# Redesigning a minibinder for an HPr family phosphocarrier protein

Target sequence: MLEVSKNRKVISVVQEEVEITNKVGLHVRPASILVEIARKFKSDIWIERDGKEANGKSVLSLLLLSGEKGNRINIKAEGPDAAQAVKALAKVVKDKFGEE

Starting binder sequence: QSKEEYARRMEEAAERAILEYYLNMPPGELPPPEKPVDYSGVDLEKLSPEQLVEAIVKVLRYNGGRDIELLRRIVEILERKVEELEAEAQ

Predicted starting complex, target first:
């Protein structure tokens, strides 16, 4: 279990790095799925690849970030449900967005 | 209607078009594309934000979202124009 303590003056940003492993990468449909999930959380969410950062709640932003199979992305979140957000998004990436 | 509001509306329209296309229709139920939209004779940089949103809708409709490179290019230009409008509103 991720130990989350909003009262511990911990870093407000939670993050997890994951590898893109689905065949087509961070295509429009995978990006749309990430946005749909991210928008359910109250936290601000960002996705970073190679020093470029995208708004995790904007499909336009994620499309411009791009990403191919084998690329690593960092999922970052800040807010009251940040740990849950990062875990959910990381799981979707690890599950290949339900694709091949 | 301020430039900032216009820019935001155009960005939201593009966002909605893409999300509605990919989230509201199961992938296996999309009609096959008949012909790809041809923008080779069009200088996309000269299109207004509204025309770019319309182009996104057309690419989604006719190419079934399969022409990712064209879609990304249109989105890239739209985002630059949105940023320019927001900067001018300052």
């Amino acid at each position: 279990m991720l130990e989350v303590s909003k009262n511990r003056k911990v870093i407000s940003v939670v993050q997890e790095e994951v590898e893109i492993t689905n065949k087509v990468g961070l295509h429009v449909r995978p990006a749309s799925i990430l946005v749909e999930i991210a928008r359910k959380f109250k936290s601000d969410i960002w996705i970073e690849r190679d020093g470029k950062e995208a708004n995790g709640k904007s499909v336009l932003s994620l499309l411009l970030l791009s990403g191919e199979k084998g690329n690593r992305i960092n999922i970052k979140a800040e807010g009251p449900d940040a740990a849950q957000a990062v875990k959910a998004l990381a799981k979707v990436v690890k599950d290949k967005f339900g694709e091949e | 209607q301020s430039k900032e509001e216009y820019a935001r509306r155009m960005e939201e329209a593009a966002e909605r078009a893409i999300l509605e296309y990919y989230l509201n229709m199961p992938p296996g139920e999309l009609p096959p594309p008949e012909k790809p939209v041809d923008y080779s004779g069009v200088d996309l940089e000269k299109l207004s934000p509204e025309q770019l949103v319309e182009a996104i809708v057309k690419v989604l409709r006719y190419n079934g979202g399969r022409d990712i490179e064209l879609l990304r290019r249109i989105v890239e230009i739209l985002e630059r124009k949105v940023e320019e409008l927001e900067a001018e509103a300052q």

The target is an HPr family phosphocarrier protein from the bacterial candidate phyla, and the binder is a 90-residue minibinder. The site on the target is mostly helical. Val28, Val59, Leu60, Leu63 and Leu64 offer a hydrophobic surface, accompanied by polar residues such as Arg29, Ser32, Glu36 and Arg39.

The binder engages it mainly through helices 1 and 3. On helix 1, Glu15 forms a salt bridge with target Arg39 and hydrogen bonds with target Ser58 and the backbone of Val59 and Leu60. Helix 3 lies against the target's leucines.

The structures here are modeled, so every effect on binding is a prediction rather than a measurement. Each step starts from the best design so far, called the template.

## Step 1: R72S

Relative to the template, R72S weakens the predicted interaction. Arg72, on binder helix 3, donates a hydrogen bond to the backbone of target Leu63. Serine makes no lasting contact, presumably because it is too short to reach. The template keeps its arginine.

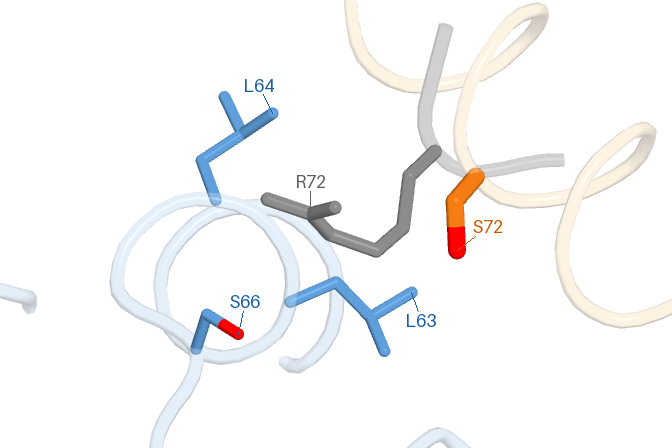
R72S near target Leu63, Leu64 and Ser66, with the old side chain in gray, the new one in orange and target residues in blue. Dashes in these pictures mark polar contacts in a single prediction; the text goes by what most predictions agree on, which may be fewer bonds.

## Step 2: I18L

I18L is likely a major setback. Ile18, on binder helix 1, rests against target Val59, but with leucine the model finds no reliable binding arrangement. The two side chains match in size and differ in branching, which suggests that shape matters here. Isoleucine stays.

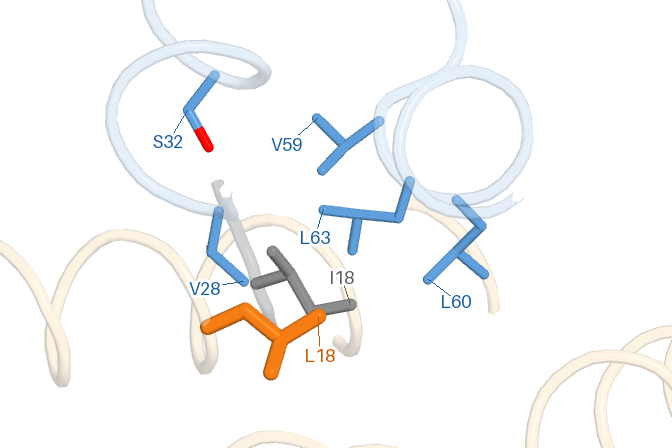
I18L beside target Val28, Val59, Leu60 and Leu63.

## Step 3: I18S + P27W

After I18S + P27W, the binder is expected to lose a great deal of affinity. In the template, Ile18 touches target Val59 and the loop residue Pro27 touches target Arg29. The variant cannot be placed with confidence and is dropped. Putting a small polar group against a hydrophobic surface is a plausible cause, though the bulky tryptophan may contribute.

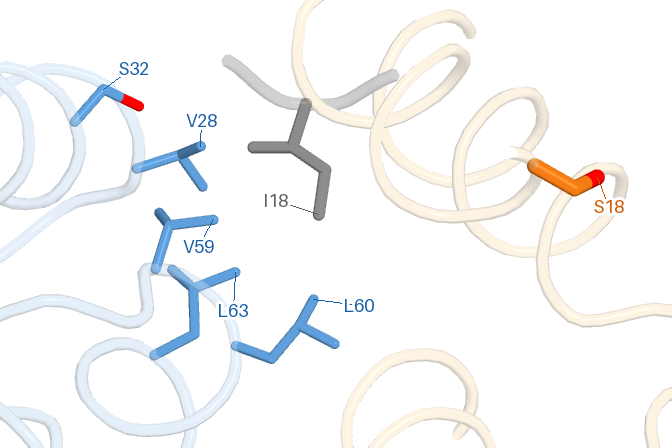
I18S, with the variant overlaid on the earlier design's pose, near target Val28, Val59, Leu60 and Leu63.

## Step 4: I68L + R72D

The I68L + R72D variant is predicted to bind far worse than the template. Both positions are on binder helix 3, where Ile68 meets target His27 and Arg72 bonds to the backbone of target Leu63. No dependable complex emerges, and the pair is discarded. Aspartate cannot replace arginine as a hydrogen bond donor, but its effect is not separable from the leucine's.

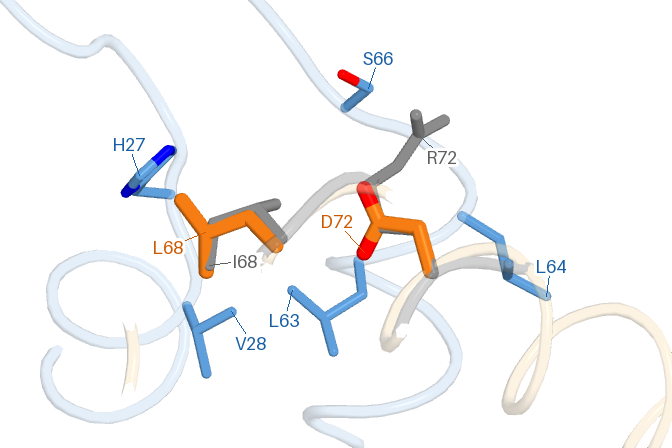
I68L + R72D, superimposed on the earlier design's pose, near target His27, Leu63 and Ser66.

## Step 5: Y22W + V75D

Y22W + V75D leaves the modeled interaction about as strong as before. On binder helix 1, tryptophan keeps tyrosine's contacts with target Val28 and Arg29. On helix 3, aspartate sits against target Leu60 and Leu64, as valine does.

The binder shifts, however. Its Met25 backbone gains a hydrogen bond to target Arg29, and its Ile56 and Ile68 reach target Leu60 and Leu63, respectively. Meanwhile its Ala14 leaves target Leu60, and its Glu15 loses hydrogen bonds to target Ser58 and the Leu60 backbone. These changes may cancel out, and the template stands.

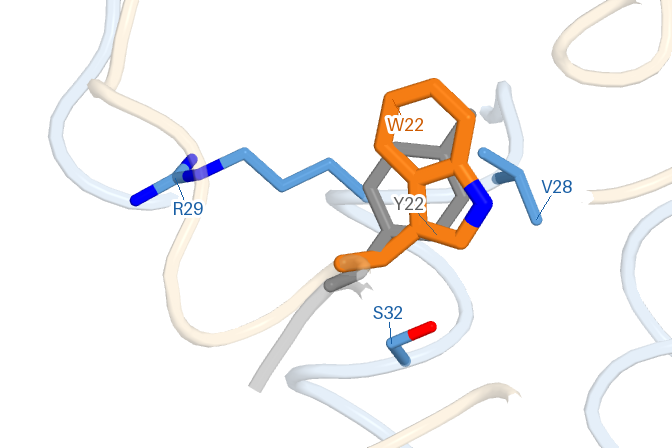
Y22W beside target Val28, Arg29 and Ser32.

## Step 6: E76D

E76D is likely a setback. Either acid only grazes target Leu64 from binder helix 3, so the local contact explains little. The cost may be indirect: binder Glu15 loses its hydrogen bond to the target Leu60 backbone, and binder Leu71 parts from target Val28. Glutamate is retained.

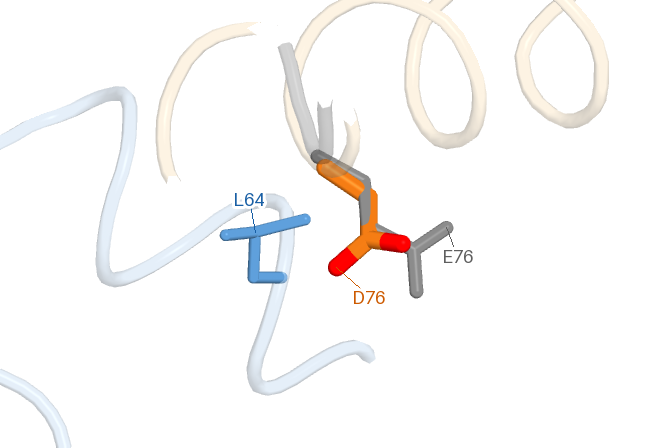
E76D next to target Leu64.

## Step 7: I18F

After I18F, the binder shows a predicted gain in affinity. Isoleucine reaches only target Val59, whereas phenylalanine spans Val28, Val59, Leu60 and Leu63. The flat ring appears to fill this hydrophobic patch in a way that neither isoleucine nor leucine can.

Its neighbors adjust. Target Val28 now meets binder Tyr21 in place of Tyr22 and Leu71. Binder Tyr22 picks up target Ser32 and Ile33, and binder Leu23 eases away from target Glu36. This design becomes the template.

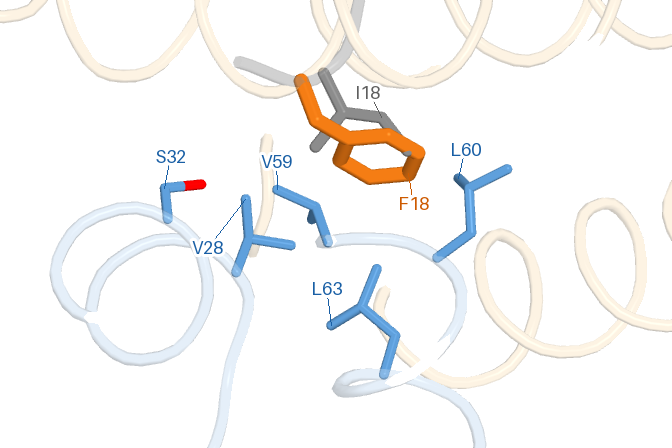
I18F among target Val28, Ser32, Val59, Leu60 and Leu63.

## Step 8: E79F

Relative to the template, the E79F variant is expected to bind much worse. Glu79, on binder helix 3, touches target Leu64, and phenylalanine adds target Leu60 and Ser61. The contacts do not explain the result, a reminder that touching more of the target need not help. The substitution is left behind.

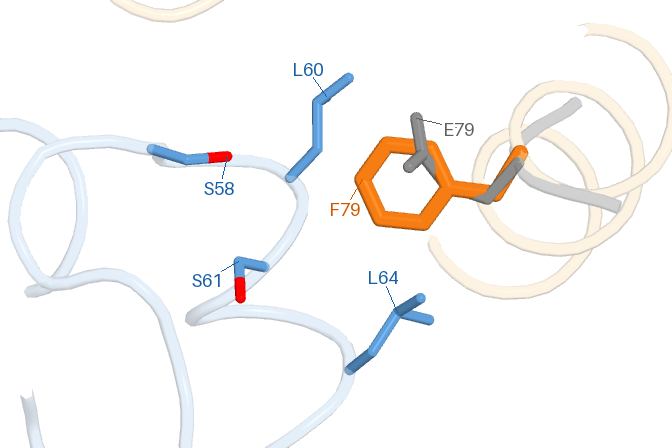
E79F near target Ser58, Leu60, Ser61 and Leu64.

## Step 9: Y22S

Y22S makes the computed interaction neither stronger nor weaker. Binder Tyr22 lies across target Arg29, Ser32 and Ile33. Serine trades that packing for a hydrogen bond to target Ser32, while binder Pro27 regains target Arg29. The new contacts may make up for the missing ring, but the template keeps tyrosine.

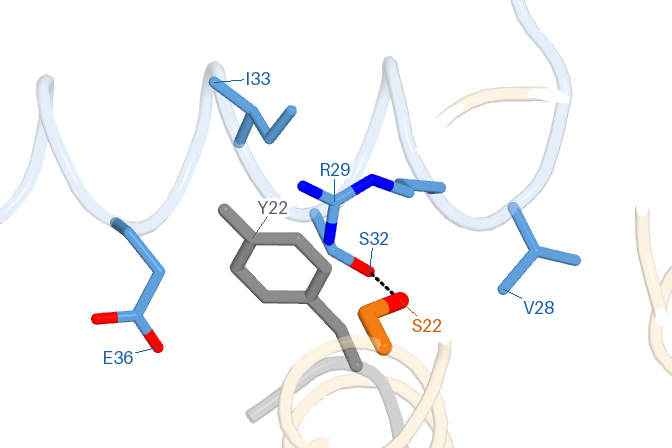
Y22S beside target Arg29, Ser32, Ile33 and Glu36.

## Step 10: F18W + Y22N

F18W + Y22N is likely a severe setback. In the template, Phe18 covers the target's hydrophobic patch and Tyr22 lies on target Arg29, Ser32 and Ile33. The variant has no trustworthy docked structure and is rejected. Since binder position 22 tolerates serine, an oversized tryptophan is the likelier culprit, although it is not tested alone.

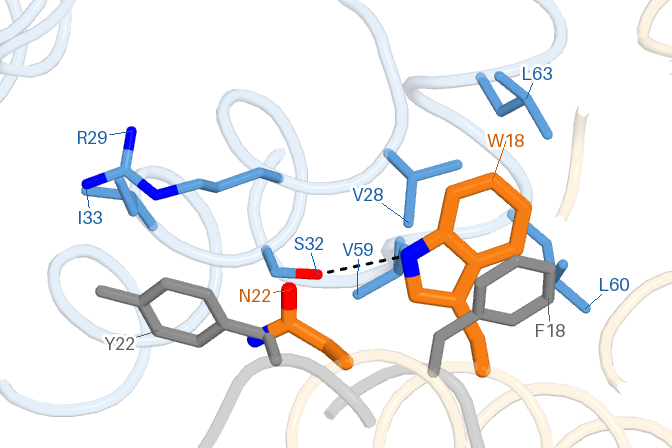
F18W + Y22N near target Val28, Arg29, Ser32, Val59 and Leu63.

## Step 11: L23R + E79L

After L23R + E79L, affinity is expected to rise above the template's. On binder helix 1, Leu23 only brushes target Glu36, while arginine lies against it and forms a salt bridge. On helix 3, position 79 exchanges glutamate's contact with target Leu64 for leucine's with target Leu60. Binder Tyr22 also reaches target Glu36, and binder Glu76 settles against target Leu64.

Both substitutions make chemical sense, one pairing opposite charges and the other pairing hydrophobic groups, so neither can claim the credit alone. Both join I18F in the new template.

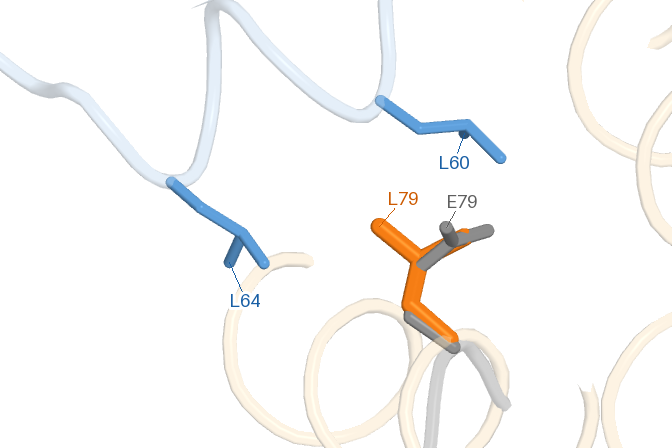
E79L beside target Leu60 and Leu64.

## Step 12: L71P

The L71P variant is predicted to bind worse than the template. Binder Leu71 has only a glancing contact with target Val28, and proline has no consistent one. Proline lacks the backbone NH that a helix uses for hydrogen bonding, so the penalty may come from disturbing helix 3. Leucine stays.

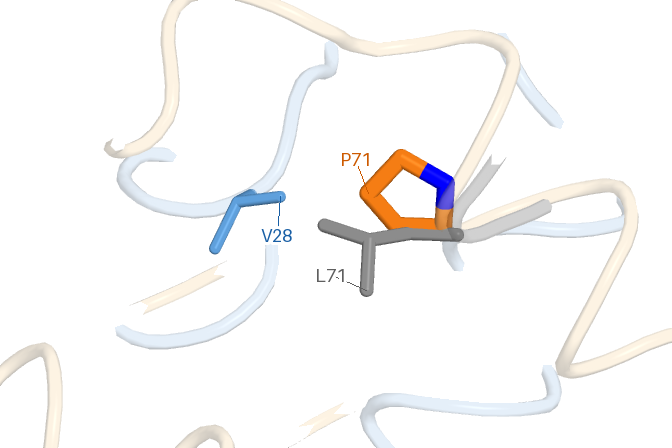
L71P near target Val28.

## Step 13: F18V + L44F

F18V + L44F weakens the predicted interaction. Valine at binder position 18 holds on to target Val59 and Leu63 but misses Val28 and Leu60, and binder Arg23 no longer packs against target Glu36. Position 44, in a binder loop, has no stable target contact with either side chain. That points to the smaller valine as the probable cause. Neither substitution is kept.

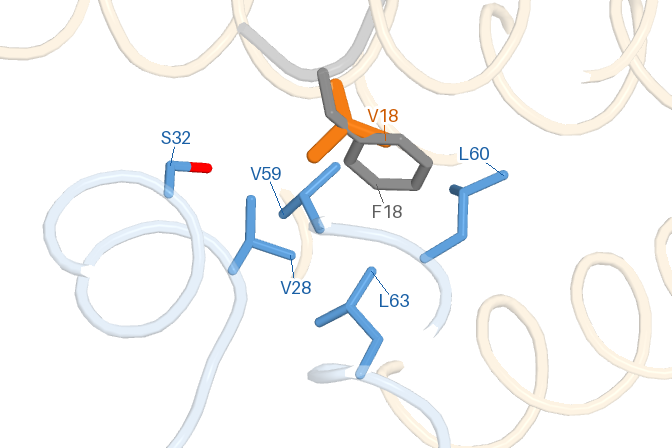
F18V among target Val28, Val59, Leu60 and Leu63.

## Step 14: F18V + K35G

F18V + K35G is likely a setback. Here binder Val18 touches only target Val59, and binder loop position 35 makes no regular contact before or after. Binder Tyr21 and Arg23 also lose their packing against target Val28 and Glu36, respectively. A repeated loss with a different partner strengthens the case against valine, and the template is unchanged.

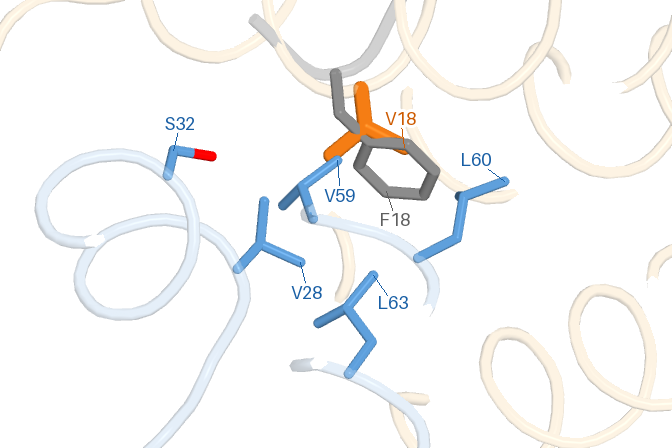
F18V facing target Val28, Ser32, Val59, Leu60 and Leu63.

## Step 15: Y22S

After Y22S, now made alongside Arg23 and Leu79, predicted affinity is on a par with the template's. Binder Tyr22 covers target Arg29, Ser32, Ile33 and Glu36, and serine again replaces this with a hydrogen bond to target Ser32. The ring's broad contact seems to be worth little more than a well-placed hydroxyl. Tyrosine remains.

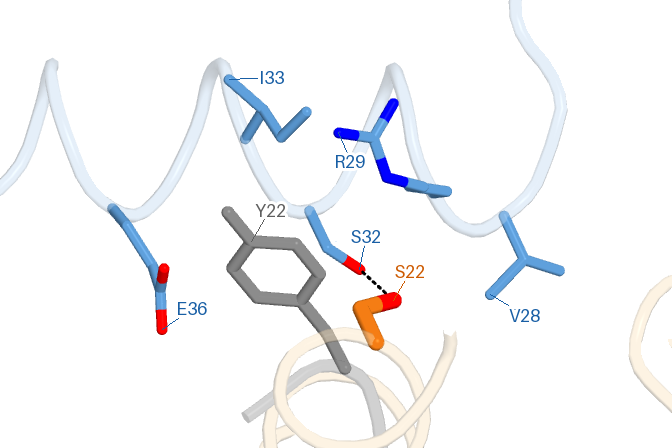
Y22S near target Arg29, Ser32, Ile33 and Glu36.

## Step 16: R72I + E76L

Relative to the template, the R72I + E76L variant is expected to bind far worse. By now binder Arg72 hydrogen bonds to target Ser66 and to the backbone of target Leu26 and Leu63, while also lying against Leu63 and Ser66. Isoleucine merely skims target Leu63 and Leu64.

Binder position 76 touches target Leu64 with either side chain. The lost hydrogen bonds are therefore the more natural explanation, in line with R72S, though E76L may share the blame. The pair is dropped.

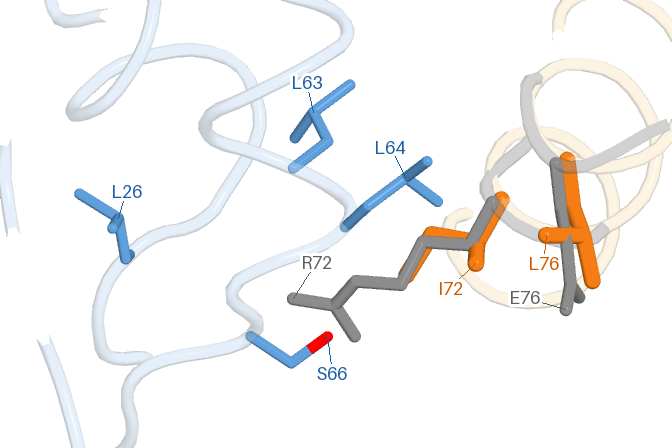
R72I + E76L beside target Leu26, Leu63, Leu64 and Ser66.

## Step 17: R66Y

R66Y leaves the modeled interaction essentially unchanged. Position 66 sits in a binder loop, where neither arginine nor tyrosine keeps contact with the target. That probably explains why losing a charge matters so little. The template keeps arginine.

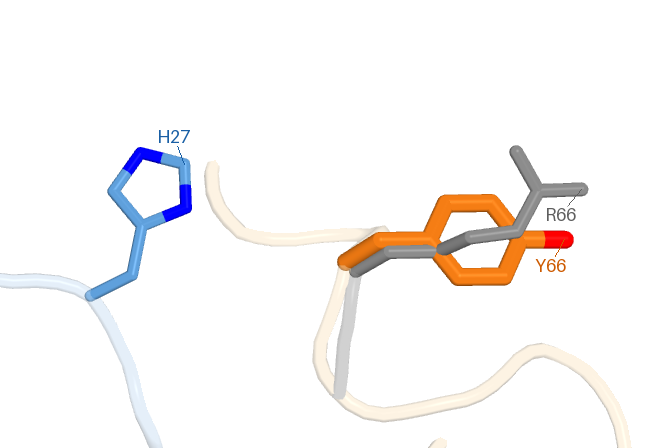
R66Y shown with target His27.

## Step 18: F18G

F18G is likely a large setback. Glycine gives up all of the ring's packing against target Val28, Val59, Leu60 and Leu63, offering only a backbone hydrogen bond to target Ser32. Binder Pro27 returns to target Arg29, while binder Arg23 loses its packing against target Glu36. The uncovered hydrophobic patch is the probable cost, and glycine may also loosen helix 1. Phenylalanine stays.

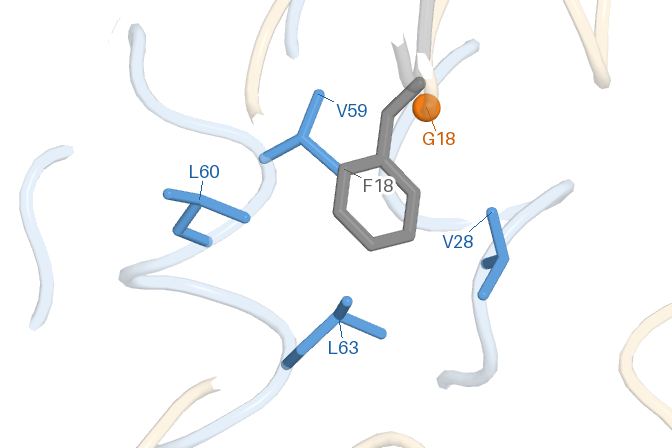
F18G opposite target Val28, Val59, Leu60 and Leu63.

## Step 19: Y22Q + G65L

After Y22Q + G65L, the binder shows a steep loss in predicted affinity. Glutamine at binder position 22 keeps target Arg29 and Ser32 but loses Ile33 and Glu36. In a binder loop, Gly65 scarcely reaches target Val28, whereas leucine rests against it. Binder Leu19, Tyr21 and Arg23 lose their packing against target Val35, Val28 and Glu36, respectively.

The added bulk may push helix 1 out of place, though the two substitutions are not tested separately. Neither is adopted.

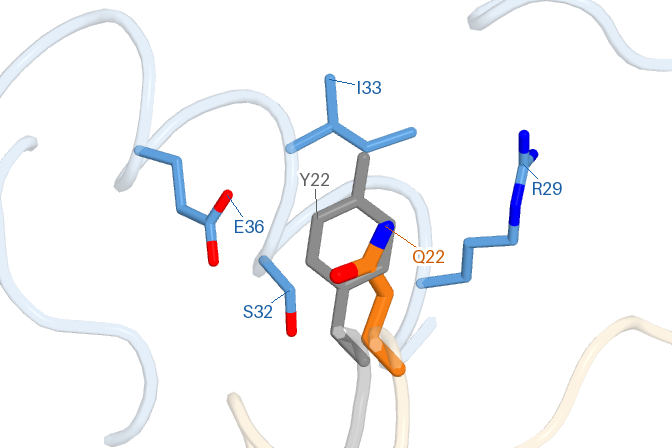
Y22Q beside target Arg29, Ser32, Ile33 and Glu36.

## The best design: I18F + L23R + E79L

The best design carries the substitutions from steps 7 and 11, and it is predicted to bind far better than the starting binder, with a confidently modeled interface.

Final binder sequence: QSKEEYARRMEEAAERAFLEYYRNMPPGELPPPEKPVDYSGVDLEKLSPEQLVEAIVKVLRYNGGRDIELLRRIVEILLRKVEELEAEAQ

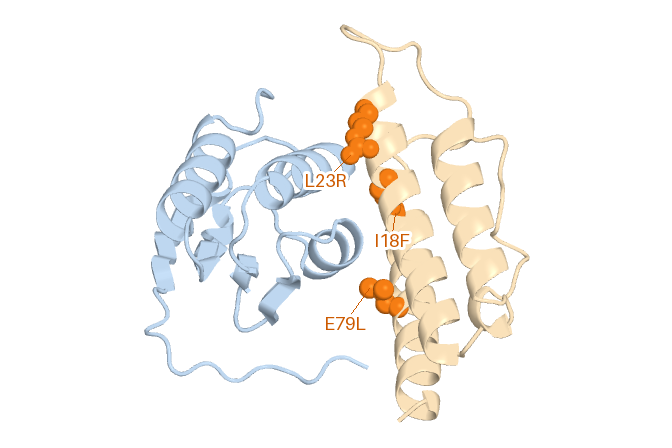
The whole final complex, with the target in pale blue, the binder in pale orange and the side chains of I18F + L23R + E79L as orange spheres.

## What this target wants from a binder

The predictions favor phenylalanine at binder position 18, covering target Val28, Val59, Leu60 and Leu63. Both size and shape seem to count: leucine and glycine fare poorly as single substitutions, as do the pairs containing valine, serine or tryptophan. Binder Ala14, Leu19, Tyr21, Ile68 and Val75 supply the surrounding packing.

They also favor long, charged side chains that can reach polar partners around this patch. Binder Arg72 bonds to the target backbone, and every variant lacking it is predicted to bind worse. Binder Glu15 pairs with target Arg39, although no step tests it. Binder Arg23 opposite target Glu36 and binder Leu79 against target Leu60 are favored as a pair.

There is some freedom elsewhere in the binder, with serine tolerated at position 22 and tyrosine at 66. The predictions argue against proline at 71, aspartate at 76, phenylalanine at 79, and the combination of glutamine at 22 with leucine at 65.